The binder, an antibody Fv, covers a surface of a Bacillaceae DUF3912 family protein made of a tyrosine-rich loop region, a second loop and the helices beside it. All structures here are computed, and each verdict rests on a prediction of the interface rather than a measured affinity.

Target: MEFDIVGKKAYLKYGPHSYQLGIIGRNKQGNSTEYSLTIDDVIHIEVELKELVLVDVSFKDFHDWCEKNGYMRY

Starting antibody: VH: EVQLVESGGGLVQPGGSLRLSCAASGFSLRDYGIHWVRQAPGKGLEWVGLIDLFWGEIIYDPKFQDRATISADNSKNTAYLQMNSLRAEDTAVYYCARQDGNRLDYWGQGTLVTVSS VL: DIQMTQSPSSLSASVGDRVTITCRASRDIKKLLNWYQQKPGKAPKVLIYYASRLFEGVPSRFSGSGSGTDYTLTISSLQPEDFATYYCLQTLIQPLTFGQGTKVEIK

Modelled complex:
């Protein structure tokens, strides 16, 4: 069964929005990043995957998903 | 089975240094975050910092940043905490713990560092 | 930094008692709060994560609740093995910060 991070709860590790929990969304073509966090249904923040901590997804599952989708490990 | 084992504690004179090890088994260090947490005798828990090998990130509580270095060796599945300029108040049991999601789910047994003259 | 304040610092209770421990954050932590149990000479063990979710293998007499700044750990019927020190931990903002701990002792 294919796993996707879109719709999962997450927060950011750092930056001006590091204190806020949101839902992961996929950005439209033309945005500076592919993914976003939506906070309180009204604040949409463009994010990079390395900034995210998913609440309900193990780090291994998230990292496996990242690798399958072409994101490089350190 | 998931296991973390700390080692490298002992008696150190003030101003000295120690390097603590956190050997992981049952999981790959690259798939999880590793945190260092300490506890002075009879006191509460205090977060020192973390390493995330997947993204290559190392983060410290600012109060330790000038004298602590967290690192890891992937080939040995082992994380490290180097502490320098040790003082009496650094006497504590030092734990490493695995981060999965938003929780520290497995902890090692700890290694005691005693700083005294 | 987020300050975490636990209440009470200690309590005495009997087997079978309902025990409530509270943790207050200096700001909204969005339910990113965990509870840990620590017995003397042992490492902490996670009981509750995301404020109310029971970690695998933890007895159902443990429960967590709260939102915003105020969080509670409840033990519905205290057992002999539950005499320990309990810590909350906020995981929203680095540095991660623990409450000062609550020691639960035999009355």
């Amino acid at each position: 069964m294919e796993f996707d991070i879109v719709g999962k709860k997450a927060y950011l590790k750092y930056g001006p929005h590091s204190y806020q929990l949101g839902i992961i969304g996929r950005n439209k073509q033309g945005n500076s990043t592919e993914y976003s966090l939506t906070i309180d249904d009204v604040i949409h923040i463009e994010v990079e995957l390395k900034e995210l901590v998913l609440v309900d997804v193990s780090f291994k599952d998230f990292h496996d998903w990242c690798e399958k989708n072409g994101y490089m490990r350190y | 089975e998931v296991q973390l084992v700390e080692s490298g504690g002992g008696l150190v004179q003030p101003g000295g240094s120690l390097r603590l090890s956190c050997a992981a088994s049952g999981f790959s260090l690259r798939d999880y975050g590793i945190h260092w947490v300490r506890q002075a005798p009879g006191k509460g828990l205090e977060w020192v910092g973390l390493i995330d090998l997947f993204w290559g990130e190392i983060i410290y509580d600012p109060k330790f940043q000038d004298r602590a270095t967290i690192s890891a060796d992937n080939s040995k599945n082992t994380a490290y905490l180097q502490m320098n300029s040790l003082r009496a108040e650094d006497t504590a049991v030092y734990y490493c713990a695995r981060q999965d999601g938003n929780r520290l789910d497995y902890w090692g047994q700890g290694t005691l560092v005693t700083v005294s003259s | 930094d987020i300050q975490m304040t636990q209440s009470p610092s200690s309590l005495s209770a009997s087997v079978g008692d309902r025990v409530t421990i509270t943790c207050r954050a200096s700001r909204d932590i969005k339910k990113l709060l965990n509870w840990y149990q620590q017995k003397p000479g042992k490492a902490p063990k996670v009981l509750i994560y995301y404020a109310s979710r029971l970690f695998e293998g933890v007895p159902s007499r443990f429960s967590g609740s709260g939102s915003g700044t105020d969080y509670t750990l409840t033990i519905s019927s205290l057992q002999p093995e539950d005499f320990a020190t309990y810590y909350c931990l906020q995981t929203l903002i680095q540095p991660l910060t623990f409450g000062q701990g609550t020691k639960v002792e035999i009355k």

Numbering runs sequentially along each chain. Antibody residues are marked heavy or light, and unmarked residues belong to the target. Each design is compared with the parent sequence, the best one so far.

The first design makes the changes heavy Phe54Trp and Glu57Met. The phenylalanine lies against His63, Cys66, Glu67 and Arg73, while the glutamate forms a salt bridge with Lys13 and a hydrogen bond with Tyr14. Computed binding goes up, and this becomes the parent sequence. The tryptophan gives up Cys66 but gains a backbone hydrogen bond to Tyr74, and the methionine rests on Lys13 and Tyr14. Nonpolar contact may compensate for the lost charge pair, though neither change can be credited alone.

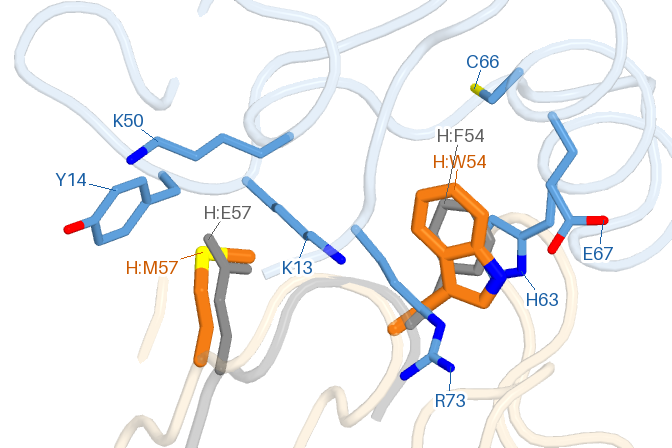
Heavy Phe54Trp and Glu57Met near Lys13, Tyr14, His63 and Arg73, with old side chains gray, new ones orange and target residues blue. The close-ups each come from a single predicted structure, whose polar contacts are dashed; the description keeps to bonds found in a majority of the models.

Heavy Tyr32Val and Gln99Leu replace two residues that both touch Phe59. The pair is predicted to be very damaging, and no reliable pose emerges. Shorter aliphatic side chains may fit that ring poorly.

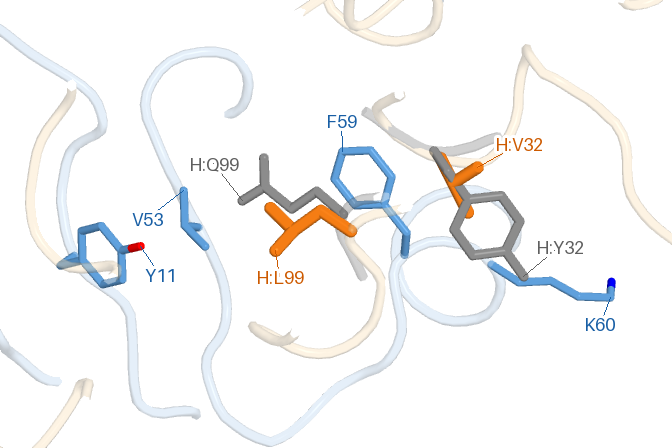
Heavy Gln99Leu and Tyr32Val with Tyr11, Val53, Phe59 and Lys60.

Heavy Gly101Met adds a side chain in CDR-H3, where glycine only grazes Tyr11, Val53, Leu54, Val57 and Phe59. The change is predicted to be helpful and is kept. Methionine lies along the loop from Val55 to Ser58, and its flexible, nonpolar side chain probably fills space that glycine leaves empty.

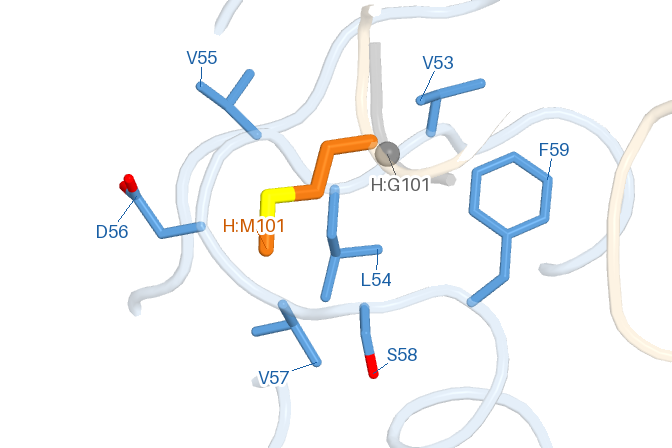
Heavy Gly101Met beside the target stretch from Val53 to Phe59.

Heavy Trp55Gln removes a CDR-H2 ring that sits against Leu49, Lys50, Phe62 and Cys66. Computed binding drops sharply, leaving the placement of the antibody uncertain. This largely hydrophobic patch between helices seems to need a broad nonpolar face, which a smaller, polar amide cannot supply.

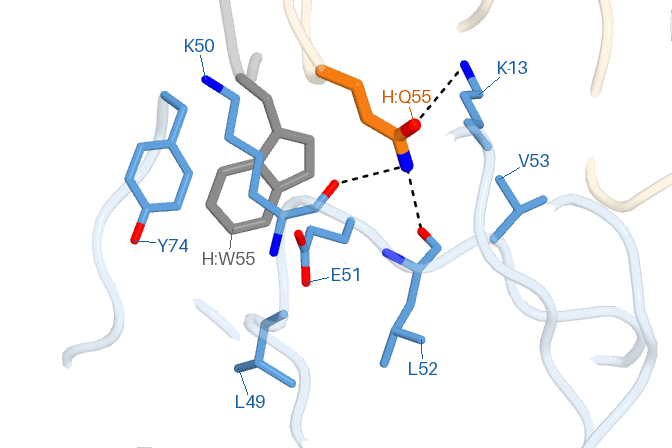
Heavy Trp55Gln with Leu49, Lys50, Val53 and Tyr74.

The next design combines heavy Asp100Met and Met101Phe with light Leu92Met and Gln94Asp. In the parent sequence, heavy Asp100 touches Ser58 and hydrogen-bonds to the Phe59 backbone, and heavy Met101 follows Val55 to Ser58. Light Leu92 meets Tyr19, and light Gln94 bonds to the Lys13 backbone. The design scores far below the parent sequence and has no dependable pose. Lost backbone hydrogen bonds are one possible cause among several.

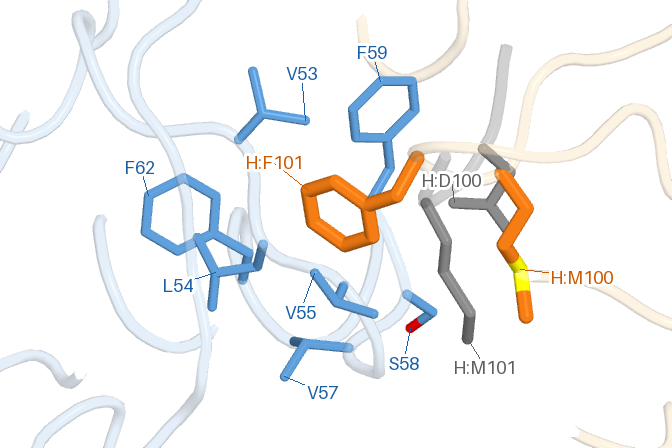
Heavy Met101Phe and Asp100Met near Val55, Val57, Ser58 and Phe59.

Heavy Gly56Ile and Gln99Lys alter a glycine that brushes Tyr74 and a glutamine that hydrogen-bonds to Tyr11 and touches Phe59. Together they are predicted to weaken binding. The isoleucine reaches Tyr74, but the lysine finds no stable partner, and the salt bridge from heavy Asp52 to Lys13 disappears. Losing the glutamine's contacts may outweigh the new packing.

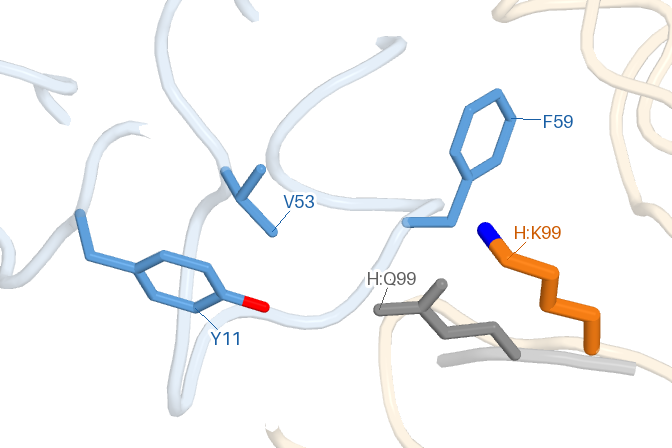
Heavy Gln99Lys with Tyr11, Val53 and Phe59.

Light Leu32Arg and Ile93His exchange aliphatic residues that rest on Tyr11 and Tyr19, respectively. The result is predicted to be severely harmful, with no trustworthy pose. A long, charged arginine may suit the space beside Tyr11 badly, although the histidine could share the blame.

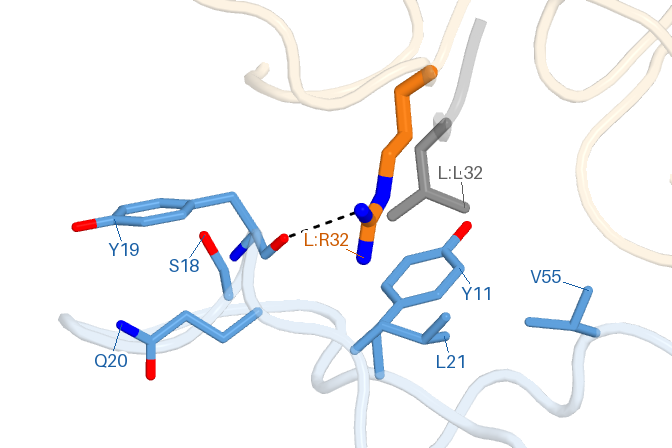
Light Leu32Arg near Tyr11, Tyr19, Leu21 and Val55.

Heavy Asp52His, Met57Trp and Met101Trp come with light Leu92Lys. The aspartate pairs with Lys13, heavy Met57 touches Lys13 and Tyr14, heavy Met101 lines the Val55 loop, and the leucine contacts Tyr19. Computed binding goes down steeply, and the complex cannot be modelled with confidence. Crowding by the tryptophans, the missing salt bridge or the new charge could each contribute.

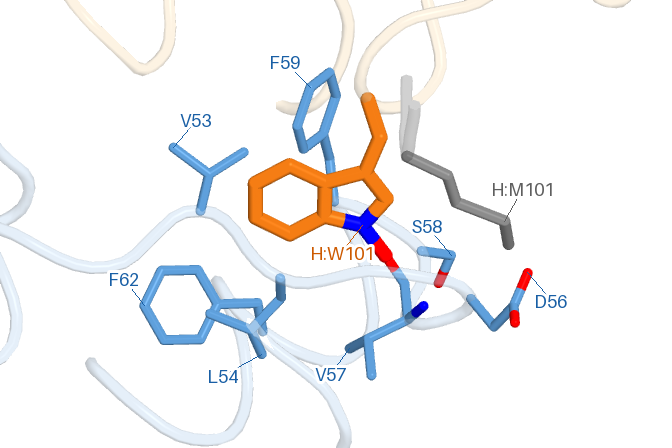
Heavy Met101Trp with Leu54, Asp56, Val57, Ser58 and Phe59.

Another design joins heavy Trp54Phe, Gln99Glu and Met101Thr to light Ile93Lys. The outgoing tryptophan contacts His63, Glu67, Arg73 and Tyr74, the glutamine Tyr11 and Phe59, the methionine Val55 to Ser58, and the isoleucine Tyr19. It scores below the parent sequence. The phenylalanine adds Cys66, and the glutamate takes over the Lys13 salt bridge from heavy Asp52. The threonine bonds to the Val57 backbone but covers less of the loop, and the lysine hardly reaches Tyr19, so thinner packing may be responsible.

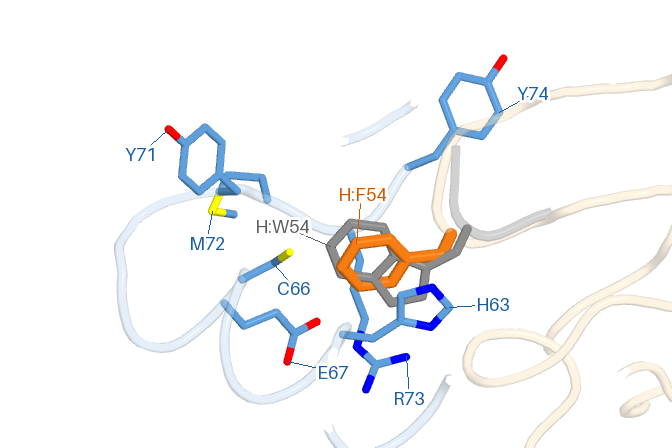
Heavy Trp54Phe with His63, Cys66, Glu67, Arg73 and Tyr74.

Heavy Trp54Phe then appears alone, again replacing the ring that meets His63, Glu67, Arg73 and Tyr74. It is predicted to be harmless but brings no gain, so tryptophan stays. Phenylalanine sits on His63, Cys66 and Glu67. Either ring apparently serves this helix, which points to the other changes as the source of the previous loss.

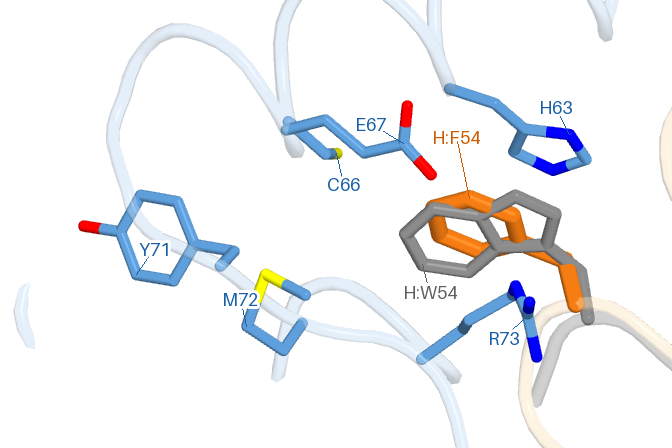
Heavy Trp54Phe near His63, Cys66, Glu67 and Arg73.

Heavy Arg30Met and Trp54Asp accompany light Lys30Trp and Ile93Trp. Beforehand, the arginine lies against the like-charged Arg73, the tryptophan against the His63 helix, the lysine against Leu21 and the isoleucine against Tyr19. The combination is predicted to be highly damaging and yields no credible pose. Replacing an aromatic ring with a carboxylate near Glu67 is a plausible cause, as is the added light-chain bulk.

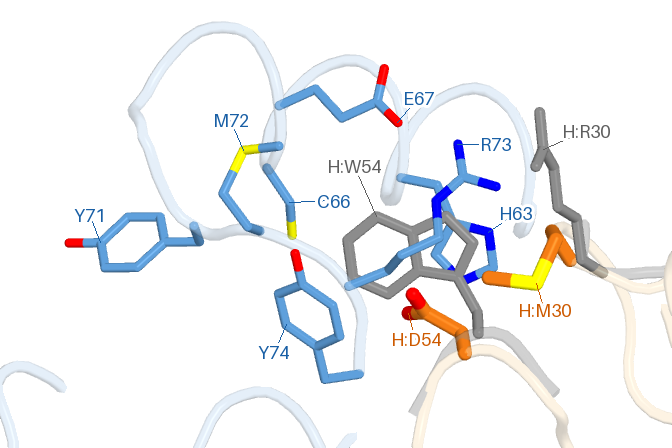
Heavy Trp54Asp and Arg30Met, laid onto the earlier design's pose, with His63, Glu67 and Arg73.

Light Lys30Ala, Leu32Ile, Phe55Trp and Leu92Phe follow. Light Lys30 touches Leu21, light Leu32 touches Tyr11 and light Leu92 touches Tyr19, while light Phe55 has no lasting contact. The set is predicted to strengthen binding and becomes the parent sequence. The alanine and isoleucine retain their partners, and the tryptophan stays off the target. Light Phe92 spreads over Tyr11, Tyr19, Gln20 and Leu21. A ring among these tyrosines is an appealing explanation, but the change is not tested alone.

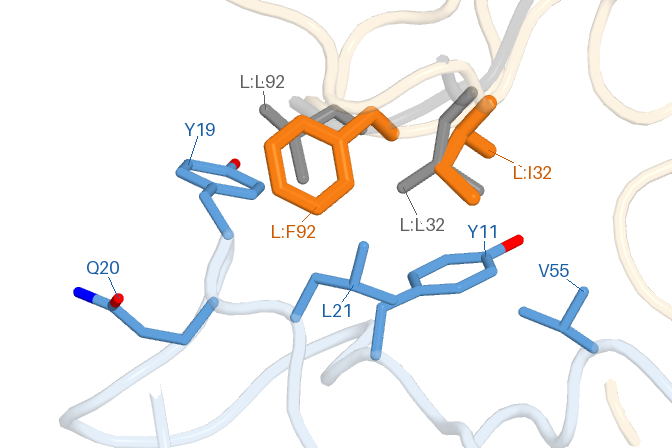
Light Leu92Phe and Leu32Ile with Tyr11, Tyr19, Gln20 and Leu21.

Heavy Gly33Lys and light Ser52Asp replace a glycine that skims Phe59 and a serine with no consistent contact. Computed binding is about level, and neither is adopted. The lysine lies on Phe59, the aspartate finds no partner, and heavy Asn102 gains hydrogen bonds to the Leu54 and Asp56 backbone. Losses at Lys13, Lys60 and Glu67 may offset these gains.

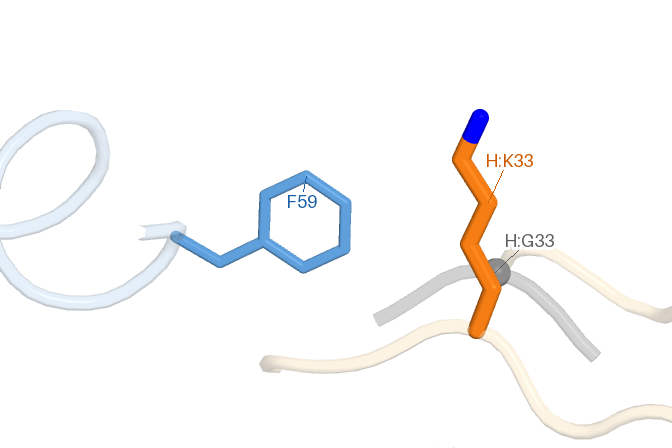
Heavy Gly33Lys and the target's Phe59.

Heavy Gly33Lys is next made by itself, at the same glycine on the edge of Phe59. It is predicted to be tolerated without benefit, and the parent sequence stands. The lysine again meets Phe59, but heavy Tyr32 loses that ring and heavy Asp31 loses Lys60, suggesting that contacts are merely redistributed.

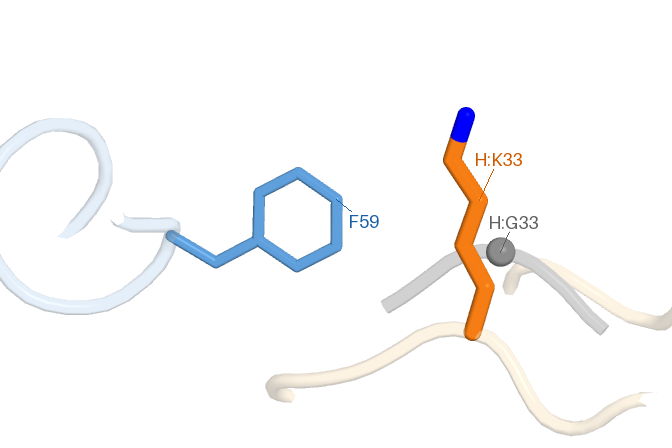
Heavy Gly33Lys beside Phe59.

Heavy Asp31Leu, Gly33Lys and Met57Glu are combined with light Ile93Lys. The aspartate touches Lys60 and makes a backbone hydrogen bond to His63, the glycine grazes Phe59, the methionine covers Lys13 and Tyr14, and the isoleucine meets Tyr19. This design is predicted to be advantageous, and all its changes carry forward. The leucine keeps the backbone bond and also leans on His63, while heavy Lys33 rests on Phe59 and light Lys93 on Tyr19. The glutamate pairs with Lys13 as heavy Asp52 lets go. Heavy Asn102 bonds to the Leu54 and Asp56 backbone, and light Arg27 to that of Tyr19. Since heavy Gly33Lys alone is neutral, the gain probably needs some of its companions.

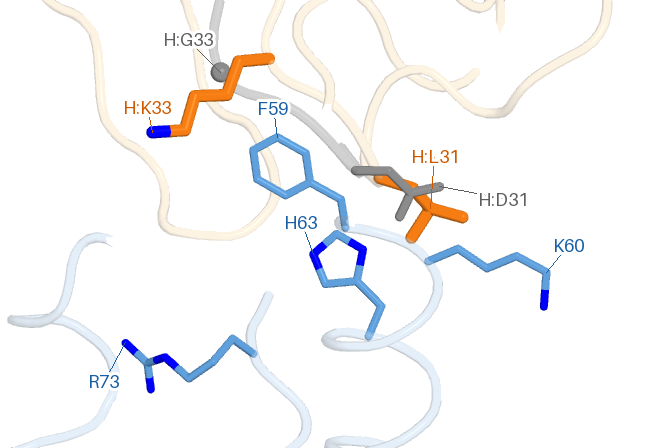
Heavy Asp31Leu and Gly33Lys with Phe59, Lys60, His63 and Arg73.

Light Arg53Leu and Lys93Tyr replace an arginine paired with Asp56 and the lysine on Tyr19. Computed binding goes down. The tyrosine still touches Tyr19, but the leucine loses hold of the target, and the backbone bonds from heavy Asn102 and light Arg27 vanish. The lost salt bridge is a likely contributor.

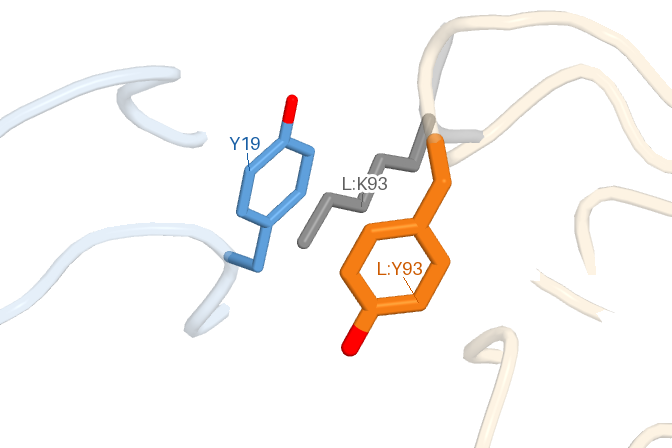
Light Lys93Tyr next to Tyr19.

Heavy Trp54Phe, Gln99Glu, Met101Tyr and Asn102His are made together. At this point the tryptophan contacts His63 and Cys66, the glutamine Phe59, the methionine Asp56 to Ser58, and the asparagine the Leu54 and Asp56 backbone. The design scores about even with the parent sequence, which is retained. The phenylalanine extends to Glu67 and Met72, and the glutamate stays on Phe59. The tyrosine follows the same loop and hydrogen-bonds to Asp56, while the histidine keeps the Leu54 bond and touches Val55 and Phe59. The replacements seem to do much the same jobs.

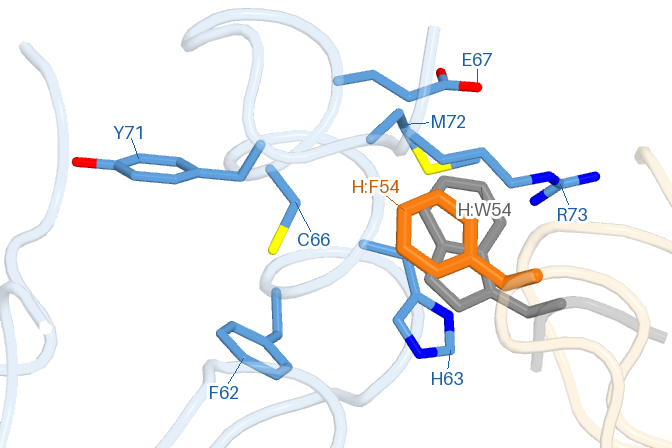
Heavy Trp54Phe with Phe62, His63, Cys66, Glu67 and Met72.

The best design overall is the one that introduces heavy Asp31Leu. It also carries heavy Gly33Lys, Phe54Trp and Gly101Met and light Lys30Ala, Leu32Ile, Phe55Trp, Leu92Phe and Ile93Lys, with heavy position 57 back at glutamate. It scores far above the starting antibody, and its interface is predicted with confidence.

Best sequence: VH: EVQLVESGGGLVQPGGSLRLSCAASGFSLRLYKIHWVRQAPGKGLEWVGLIDLWWGEIIYDPKFQDRATISADNSKNTAYLQMNSLRAEDTAVYYCARQDMNRLDYWGQGTLVTVSS VL: DIQMTQSPSSLSASVGDRVTITCRASRDIAKILNWYQQKPGKAPKVLIYYASRLWEGVPSRFSGSGSGTDYTLTISSLQPEDFATYYCLQTFKQPLTFGQGTKVEIK

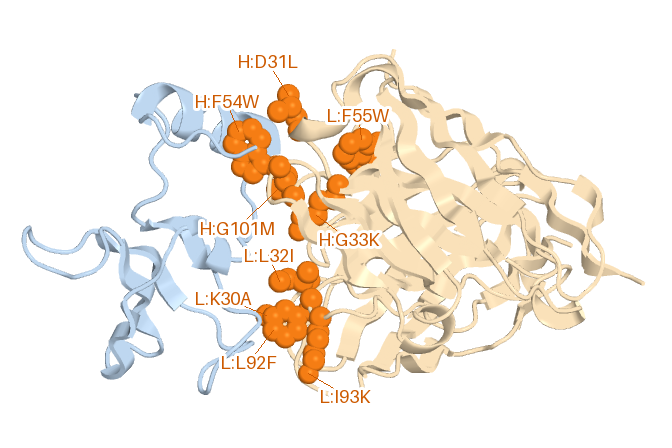
The whole final complex, with the target pale blue, the binder pale orange and side chains that differ from the start as orange spheres.

Against this target, the predictions favor tryptophan at heavy 55 over Leu49, Lys50 and Phe62, either tryptophan or phenylalanine at heavy 54 beside His63, and a long side chain such as methionine at heavy 101 along Asp56 to Ser58. These positions have the most direct support. Evidence from combined changes favors keeping heavy Tyr32 and Gln99 near Phe59, and hydrogen-bonding side chains at heavy 100 and 102 for the exposed backbone. It also favors an aliphatic residue at light 32 and phenylalanine at light 92 against Tyr11 and Tyr19, an acid facing Lys13, and light Arg53 opposite Asp56. The clearest thing to avoid is a smaller, polar residue such as glutamine at heavy 55. Designs that put charge at heavy 54, light 32 or light 92, or add several bulky rings at once, also fare poorly in the predictions, though no single change can be blamed.